# Mutating a nanobody against a molybdopterin synthase sulfur carrier

The starting design was a 122-residue nanobody set against the molybdopterin synthase sulfur carrier subunit from Chloroflexota.

Target sequence: MSVLINIPTPLRTITKDRTIEVEGKTLEECINNLEEKFNGIKKRLINDEGEINKFINFYINGDDVRHSKGLETEVGPGSSIDIVPAMAGG

Starting nanobody: QVQLQESGGGLVQAGGSLRLSCAASGNIDNIWAMGWYRQAPGKEREFVAGISSDGITKYADSVKGRFTISRDNAKNTVYLQMNSLKPEDTAVYYCAVLILFPDDDEPLRLYWGQGTQVTVSS

Backbone model:
Amino acid sequence: MSVLINIPTPLRTITKDRTIEVEGKTLEECINNLEEKFNGIKKRLINDEGEINKFINFYINGDDVRHSKGLETEVGPGSSIDIVPAMAGG
Amino acid sequence: QVQLQESGGGLVQAGGSLRLSCAASGNIDNIWAMGWYRQAPGKEREFVAGISSDGITKYADSVKGRFTISRDNAKNTVYLQMNSLKPEDTAVYYCAVLILFPDDDEPLRLYWGQGTQVTVSS
């Protein structure tokens, strides 16, 4: 069972689609599998220190991952991940 | 090269309103987000309001319900409507824009305006 990632407009120049299906049991796994499909996209999402980019909010089924386990937040089959551009996190 | 032109600041009585504008030009083909920060004397610069390329807005708790951010995509201009102003809103307000450069090692770059003073008298 796959997970849907909703791609914000500025990143669609990379993905060429607004929604991408990936496998993964955590947010980090889903991002790694997204990187396998689209080389270079992970560095827009995750900084060199392995932390979520401060200008991005991730929501899993509407819940902000920063209020959960961040990159380790579990993702169930059929879940929806939203990648949302921001001026500030939180 | 990115240029930001701010306007709309000034002196206003408590309870009054101001509208800030910020026009972006130059290498702005892939705007990630635009927004406003402010810095009061003796304090750190703080986030006020932001609007994403997809139109999603976010506000600092201190301004929710009083300030409204909006954007005119045709003019690459962001606006901050500030209502019910309080003396504690007194600050230099800075326009900020994040630009995505997809082929760059540092792909998201933050640009700042020069700032516009907002003074709210009691």

Residues are numbered sequentially along each chain, with no antibody numbering scheme. Every structure and effect on binding here was computed, and none was measured.

In CDR1, the nanobody's W32 lay against target P10, L11, I56 and P85, while its A33 joined framework F47 and CDR3 L98 around target M87. Framework Y37 hydrogen-bonded to that methionine's backbone. CDR2 met target T9, P10, V84 and P85 and reached the terminal glycines, and CDR3 extended across target P10, F55 and R44.

## Round 1: A96->T

With A96->T, the predicted association of the nanobody with the target seemed to hold. At the base of CDR3, alanine had only grazed target M87, and the larger threonine rested against it. The added contact brought no clear benefit, so the starting design stayed.

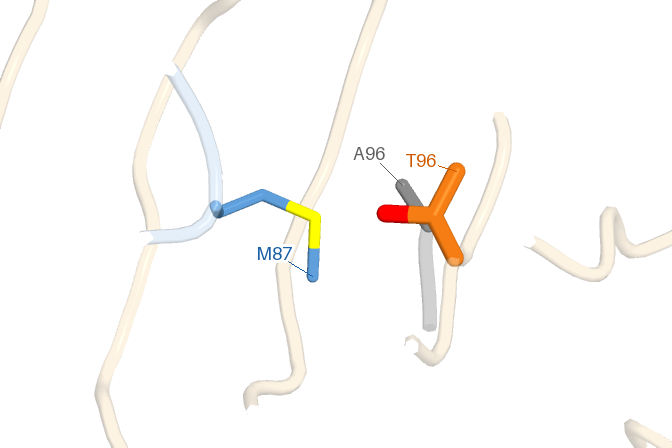
A96->T beside target M87, with the old side chain in gray, the new one in orange and the target in blue. These views use one predicted model apiece and draw its polar contacts as dashes; only those that persist from model to model count as bonds in the text.

## Round 2: W32->F + D103->G

For W32->F + D103->G, computed binding held steady versus the starting design. Phenylalanine covered the same hydrophobic patch as tryptophan but, lacking the ring NH, lost the hydrogen bond to the target F55 backbone. CDR3 position 103 stayed marginal to target R44. New contacts, from binder F101 to target R44 and binder L110 to target F55, may have compensated. Neither mutation was kept.

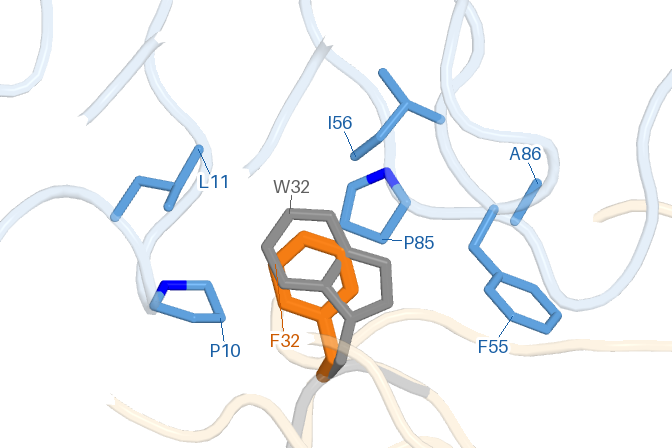
W32->F among target P10, L11, F55, I56 and P85.

## Round 3: F101->P + D104->S

Engineered into the starting design, F101->P + D104->S tightened predicted binding. In CDR3, F101 had only brushed target R44, whereas P101 made a backbone hydrogen bond to it; position 104 remained peripheral. Binder L100 and D103 also engaged that arginine, while P107 let go. Proline restricts the backbone and may have organized the loop, though this round could not separate the two mutations. Both were carried forward.

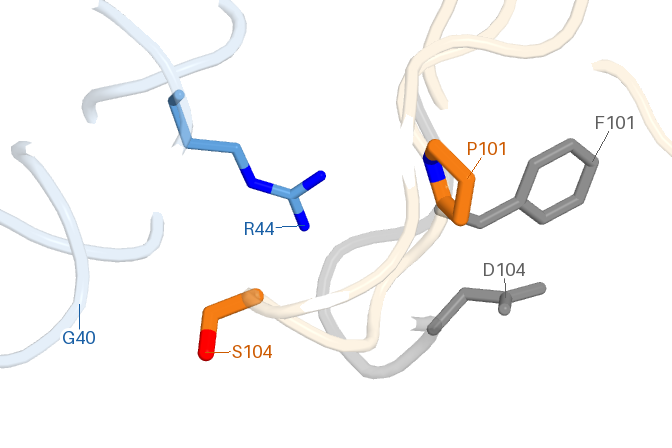
F101->P + D104->S near target G40 and R44, with the old binder laid onto the new pose.

## Round 4: L98->Y

With L98->Y, the modelled association seemed to deteriorate. Both side chains at this CDR3 position lay against target F55 and M87, so the contacts did not explain the loss. The larger, more polar tyrosine may have fitted less comfortably. Leucine stayed.

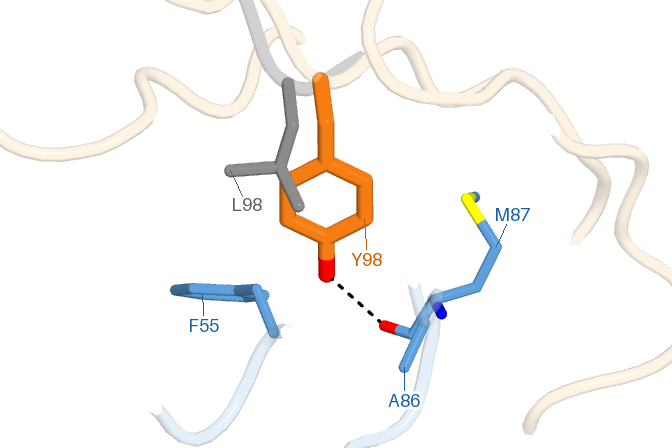
L98->Y beside target F55, A86 and M87.

## Round 5: S104->D + L110->F

After S104->D + L110->F, predicted binding stayed level with the best design so far. The restored aspartate skimmed target G40, K43 and R44, as serine had. Later in CDR3, phenylalanine settled against target F55 and M87, where leucine had scarcely reached the methionine. More contact again brought no net gain, and the pair was dropped.

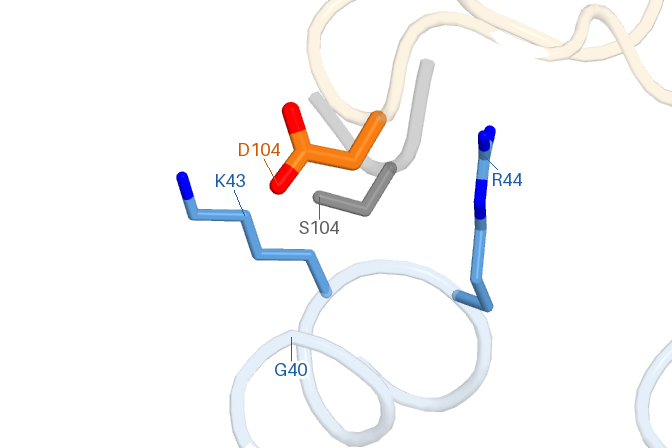
S104->D near target G40, K43 and R44.

## Round 6: S52->R + E106->T

Introduced into the best design so far, S52->R + E106->T loosened computed binding. The small CDR2 serine had sat against target P85, but arginine only grazed it and target V84. CDR3 position 106 kept its backbone hydrogen bond to target R44. Binder W32, Y37 and S53 each lost an interaction, suggesting that the long arginine disturbed the fit, despite new contacts from binder L108 and L110. The pair was discarded.

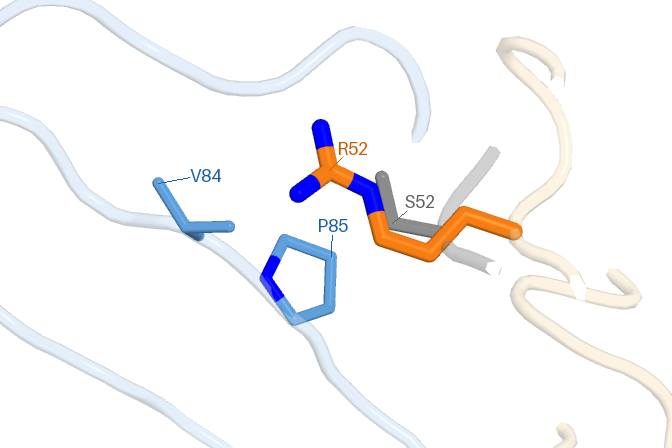
S52->R beside target V84 and P85.

## Round 7: D105->A

With D105->A, the predicted association seemed to improve. This CDR3 aspartate had formed a salt bridge with target K43, and alanine made no lasting contact, so the contacts did not account for the gain. Exposed salt bridges can contribute little, because both charges must give up some water to pair. A105 was carried forward.

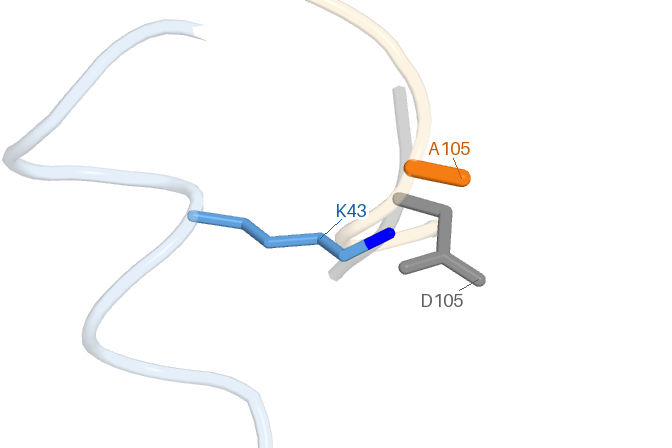
D105->A near target K43.

## Round 8: I56->K

Following the nanobody's I56->K mutation, modelled binding deteriorated versus the best design so far. Both side chains at this CDR2 position touched target V84, and binder S104 gained a backbone hydrogen bond to target R44. A branched hydrocarbon probably suited the nonpolar valine better than a flexible, charged lysine. Isoleucine stayed.

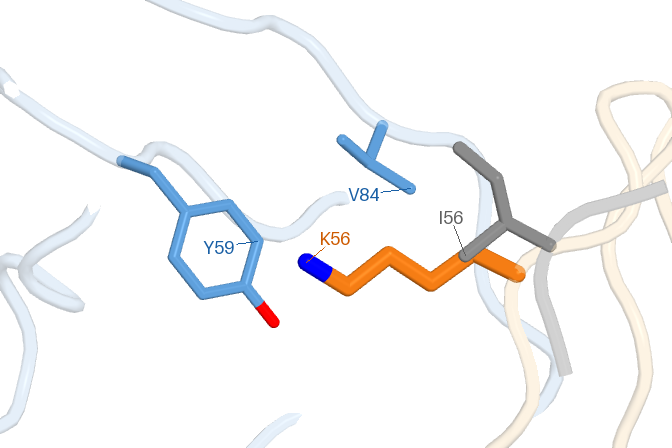
Binder I56->K beside target Y59 and V84.

## Round 9: P101->V + L110->I

Built into the best design so far, P101->V + L110->I weakened predicted binding. Backbone hydrogen bonds to target R44 disappeared at binder positions 101, 103 and 106, although P107 regained contact. Position 110 still only brushed target M87. Losing proline's constraint may have rearranged CDR3, but the mutations were not tested separately. Neither was kept.

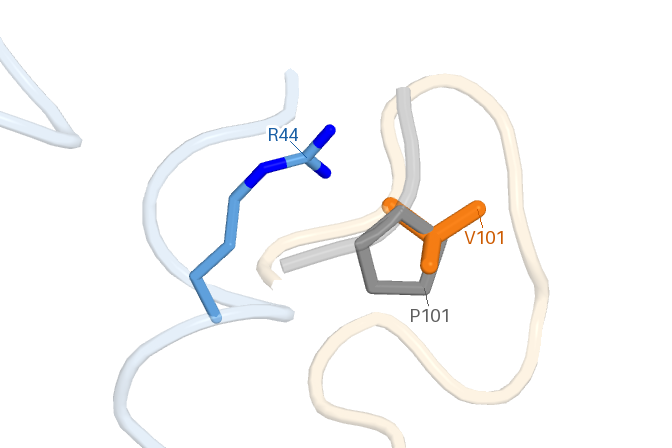
P101->V beside target R44.

## Round 10: D54->M

With D54->M, the computed association seemed to worsen. The CDR2 aspartate had hydrogen-bonded to both the backbone and side chain of target T9. Methionine instead leaned on target P8 and P85, and this nonpolar contact apparently could not replace well-placed hydrogen bonds. Aspartate stayed.

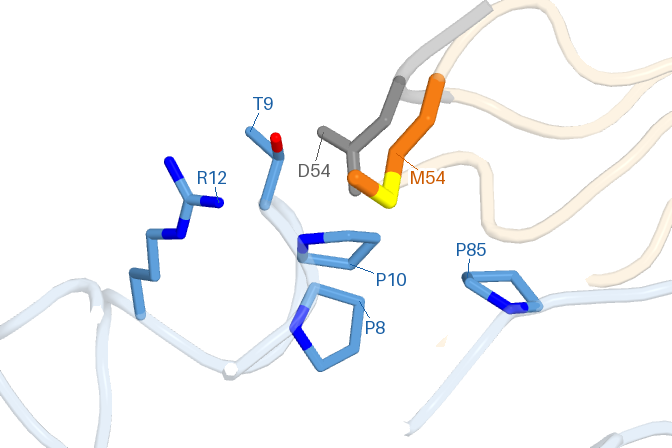
D54->M among target P8, T9, P10, R12 and P85.

## Round 11: A33->Y + D54->Y

For A33->Y + D54->Y, predicted binding fell far below the best design so far. Binder A33 had sat against target M87, and binder D54 had bonded to target T9. The mutant could not be placed reliably, so its contacts were unknown. Crowding, lost hydrogen bonds or both could have been responsible, and the pair was dropped.

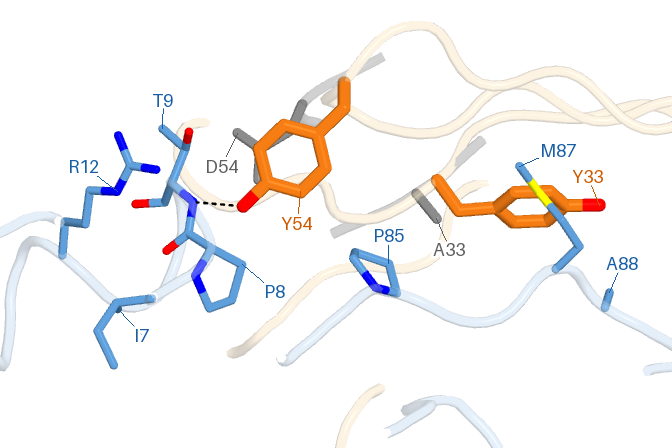
A33->Y + D54->Y with target residues including T9, P85 and M87.

## Round 12: P102->L + S104->D

Added to the best design so far, P102->L + S104->D loosened modelled binding. In CDR3, position 102 traded a glancing contact with target R44 for one with target T13. Position 104 drew away from target G40 and K43, and binder L100 gained target L11. These small shifts offered no clear explanation, and the pair was not kept.

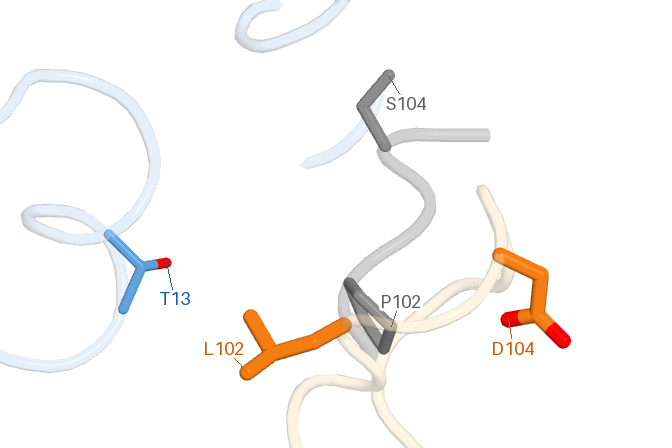
P102->L + S104->D near target T13, with the old binder laid onto the new pose.

## Round 13: P101->Y

With P101->Y, the predicted association seemed to deteriorate. Tyrosine found no stable contact, and target R44 lost its hydrogen bonds to the binder backbone at 101, 103 and 106, along with its contact with L100. It met binder P102 and P107 instead. This single mutation echoed round 9, supporting the inference that proline shaped the loop. P101 stayed.

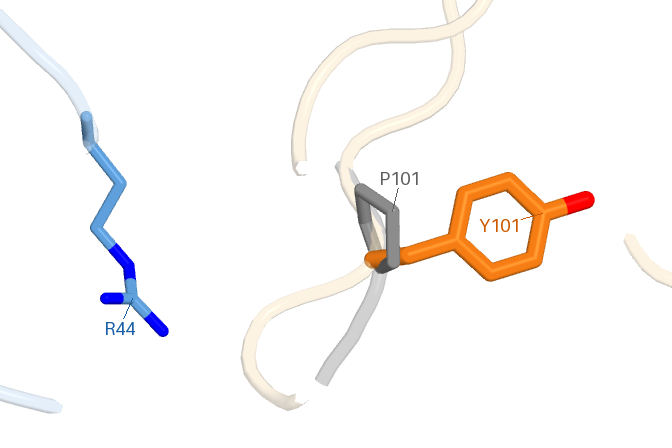
P101->Y near target R44.

## Round 14: M34->S + L100->E

After M34->S + L100->E, computed binding declined versus the best design so far. CDR1 position 34 remained marginal to target M87. In CDR3, glutamate formed a salt bridge with target R44 but gave up leucine's contact with target P10. Binder W32 lost its hydrogen bond, and Y37 and S52 lost packing, though W32 and L110 found other contacts. The charge pair apparently did not offset the altered fit, and both mutations were dropped.

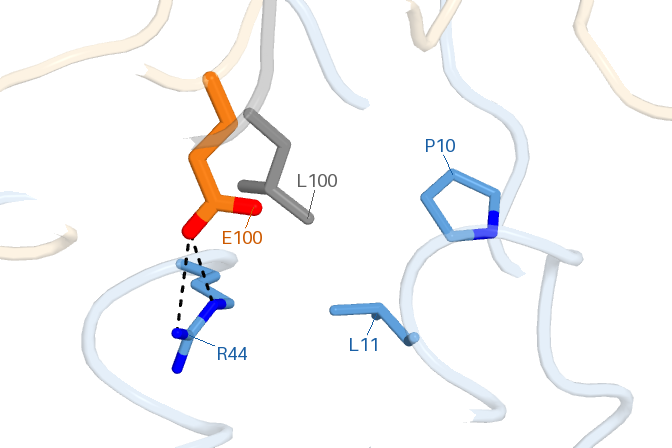
L100->E among target P10, L11 and R44.

## Round 15: N30->G + A33->D

Engineered into the best design so far, the CDR1 mutations N30->G + A33->D greatly loosened predicted binding. Glycine lost a light touch on target P10. Aspartate stayed against target M87 and hydrogen-bonded to its backbone, but binder W32, S52 and S53 each lost an interaction. Burying a charge beside methionine was a plausible cost, though glycine's flexibility may also have mattered. Neither was kept.

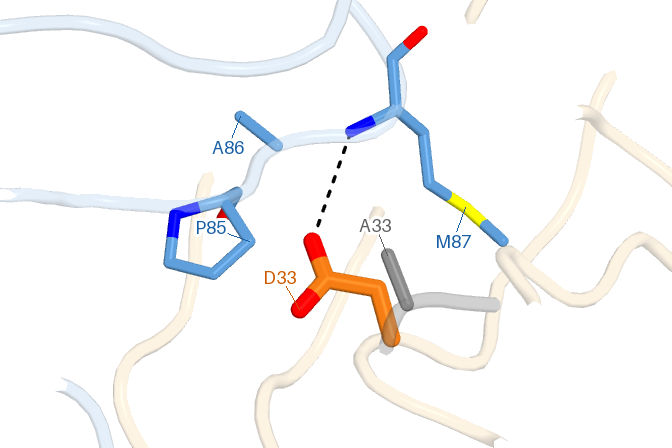
A33->D beside target P85, A86 and M87.

## Round 16: S52->Y

With S52->Y, the modelled association seemed to deteriorate sharply. Serine had fitted against target P85, whereas the tyrosine variant had no dependable placement. Together with round 6, this suggested little room at this CDR2 position. Serine stayed.

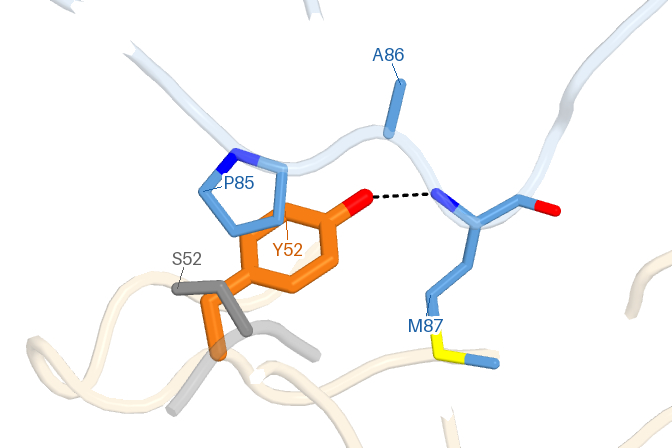
S52->Y with target P85, A86 and M87.

## Round 17: L100->R

For L100->R, predicted binding dropped steeply versus the best design so far. Leucine had spanned target P10 and R44, and no trustworthy arrangement emerged for the mutant. Repulsion from target R44 was possible, but glutamate had also appeared in a poorer variant, suggesting a preference for a nonpolar side chain here. Leucine stayed.

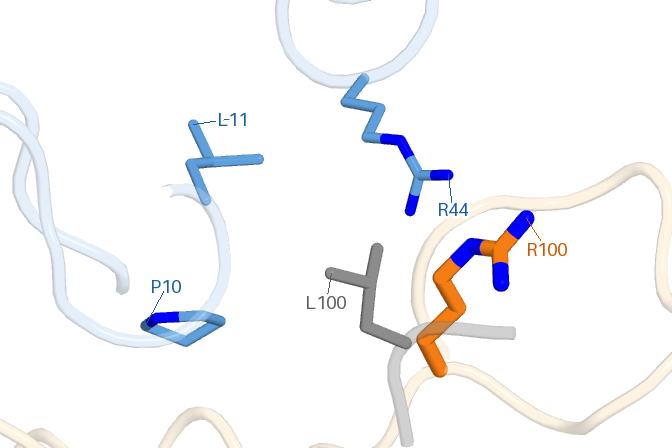
L100->R with target P10, L11 and R44.

## Round 18: D29->S + L108->P

Introduced into the best design so far, D29->S + L108->P tightened computed binding. CDR1 position 29 had no lasting target contact before or after. In CDR3, proline gave up leucine's contact with target F55 and only skimmed target R44 and N53. Binder S104 and P107 engaged target R44, and binder A105 met target G40, while binder D54 and D103 each lost a hydrogen bond. Proline may have reshaped the loop, but removing the charge at 29 could also have helped. Both were carried forward.

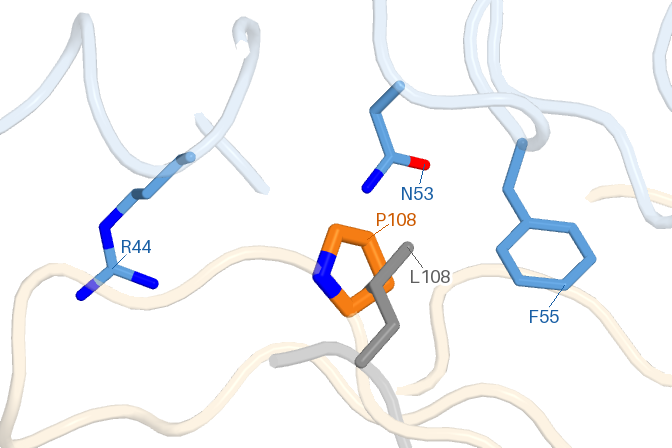
L108->P near target R44, N53 and F55.

## Round 19: P102->L

With P102->L, the predicted association seemed to improve. Proline had grazed target R44, and leucine added only a light touch on target T13, too little to explain the gain. The same mutation had been part of a poorer variant in round 12, so either its partner there or the changed background probably mattered. L102 was kept.

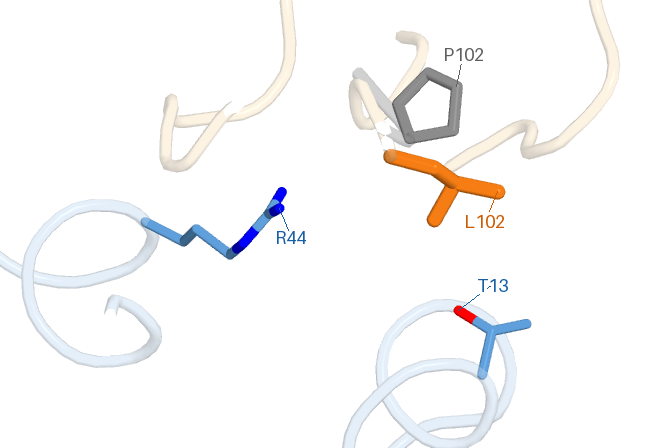
P102->L near target T13 and R44.

## The resulting design

The best design overall carried D29->S + F101->P + P102->L + D104->S + D105->A + L108->P. Its predicted binding was far better than the starting design's, and its interface was modelled with confidence.

Final nanobody: QVQLQESGGGLVQAGGSLRLSCAASGNISNIWAMGWYRQAPGKEREFVAGISSDGITKYADSVKGRFTISRDNAKNTVYLQMNSLKPEDTAVYYCAVLILPLDSAEPPRLYWGQGTQVTVSS

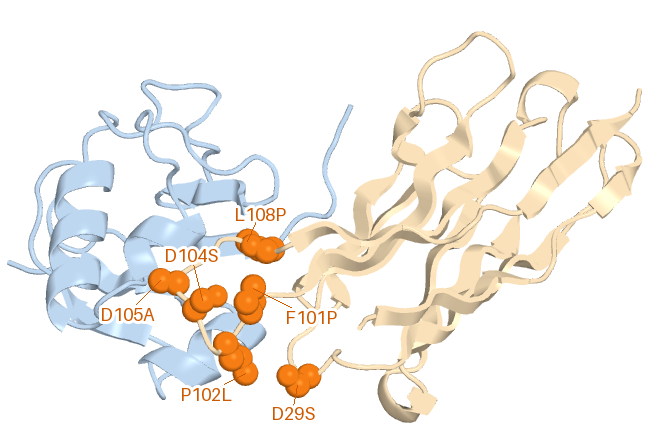
The whole final complex, with the target in pale blue, the binder in pale orange and the side chains that differ from the start as orange spheres.

## What this target wants from a binder

The predictions favored hydrophobic cover for target P10, L11, F55, P85 and M87. On the binder, that meant an aromatic residue at 32, a small alanine at 33 and leucines at 98 and 100, supported by framework Y37 and F47. In CDR2 they favored a small serine at 52, an aspartate at 54 to hydrogen-bond with target T9, and isoleucine over lysine at 56.

Every predicted gain involved CDR3, which ended up holding target R44 through the backbone of binder positions 101, 104 and 106, with L100 and P107 alongside. Loop shape appeared to matter more than charge pairing. Proline at 101, alanine at 105 and, in the final background, leucine at 102 each had support from a single mutation, whereas S29, S104 and P108 were favored only in combinations.

The predictions argued against bulk at binder positions 52 and 98, charge at 100, replacing the aspartate at 54 and, on the evidence of paired mutations, bulk or charge at 33. They favored preserving the existing fit over adding a contact or salt bridge at its expense.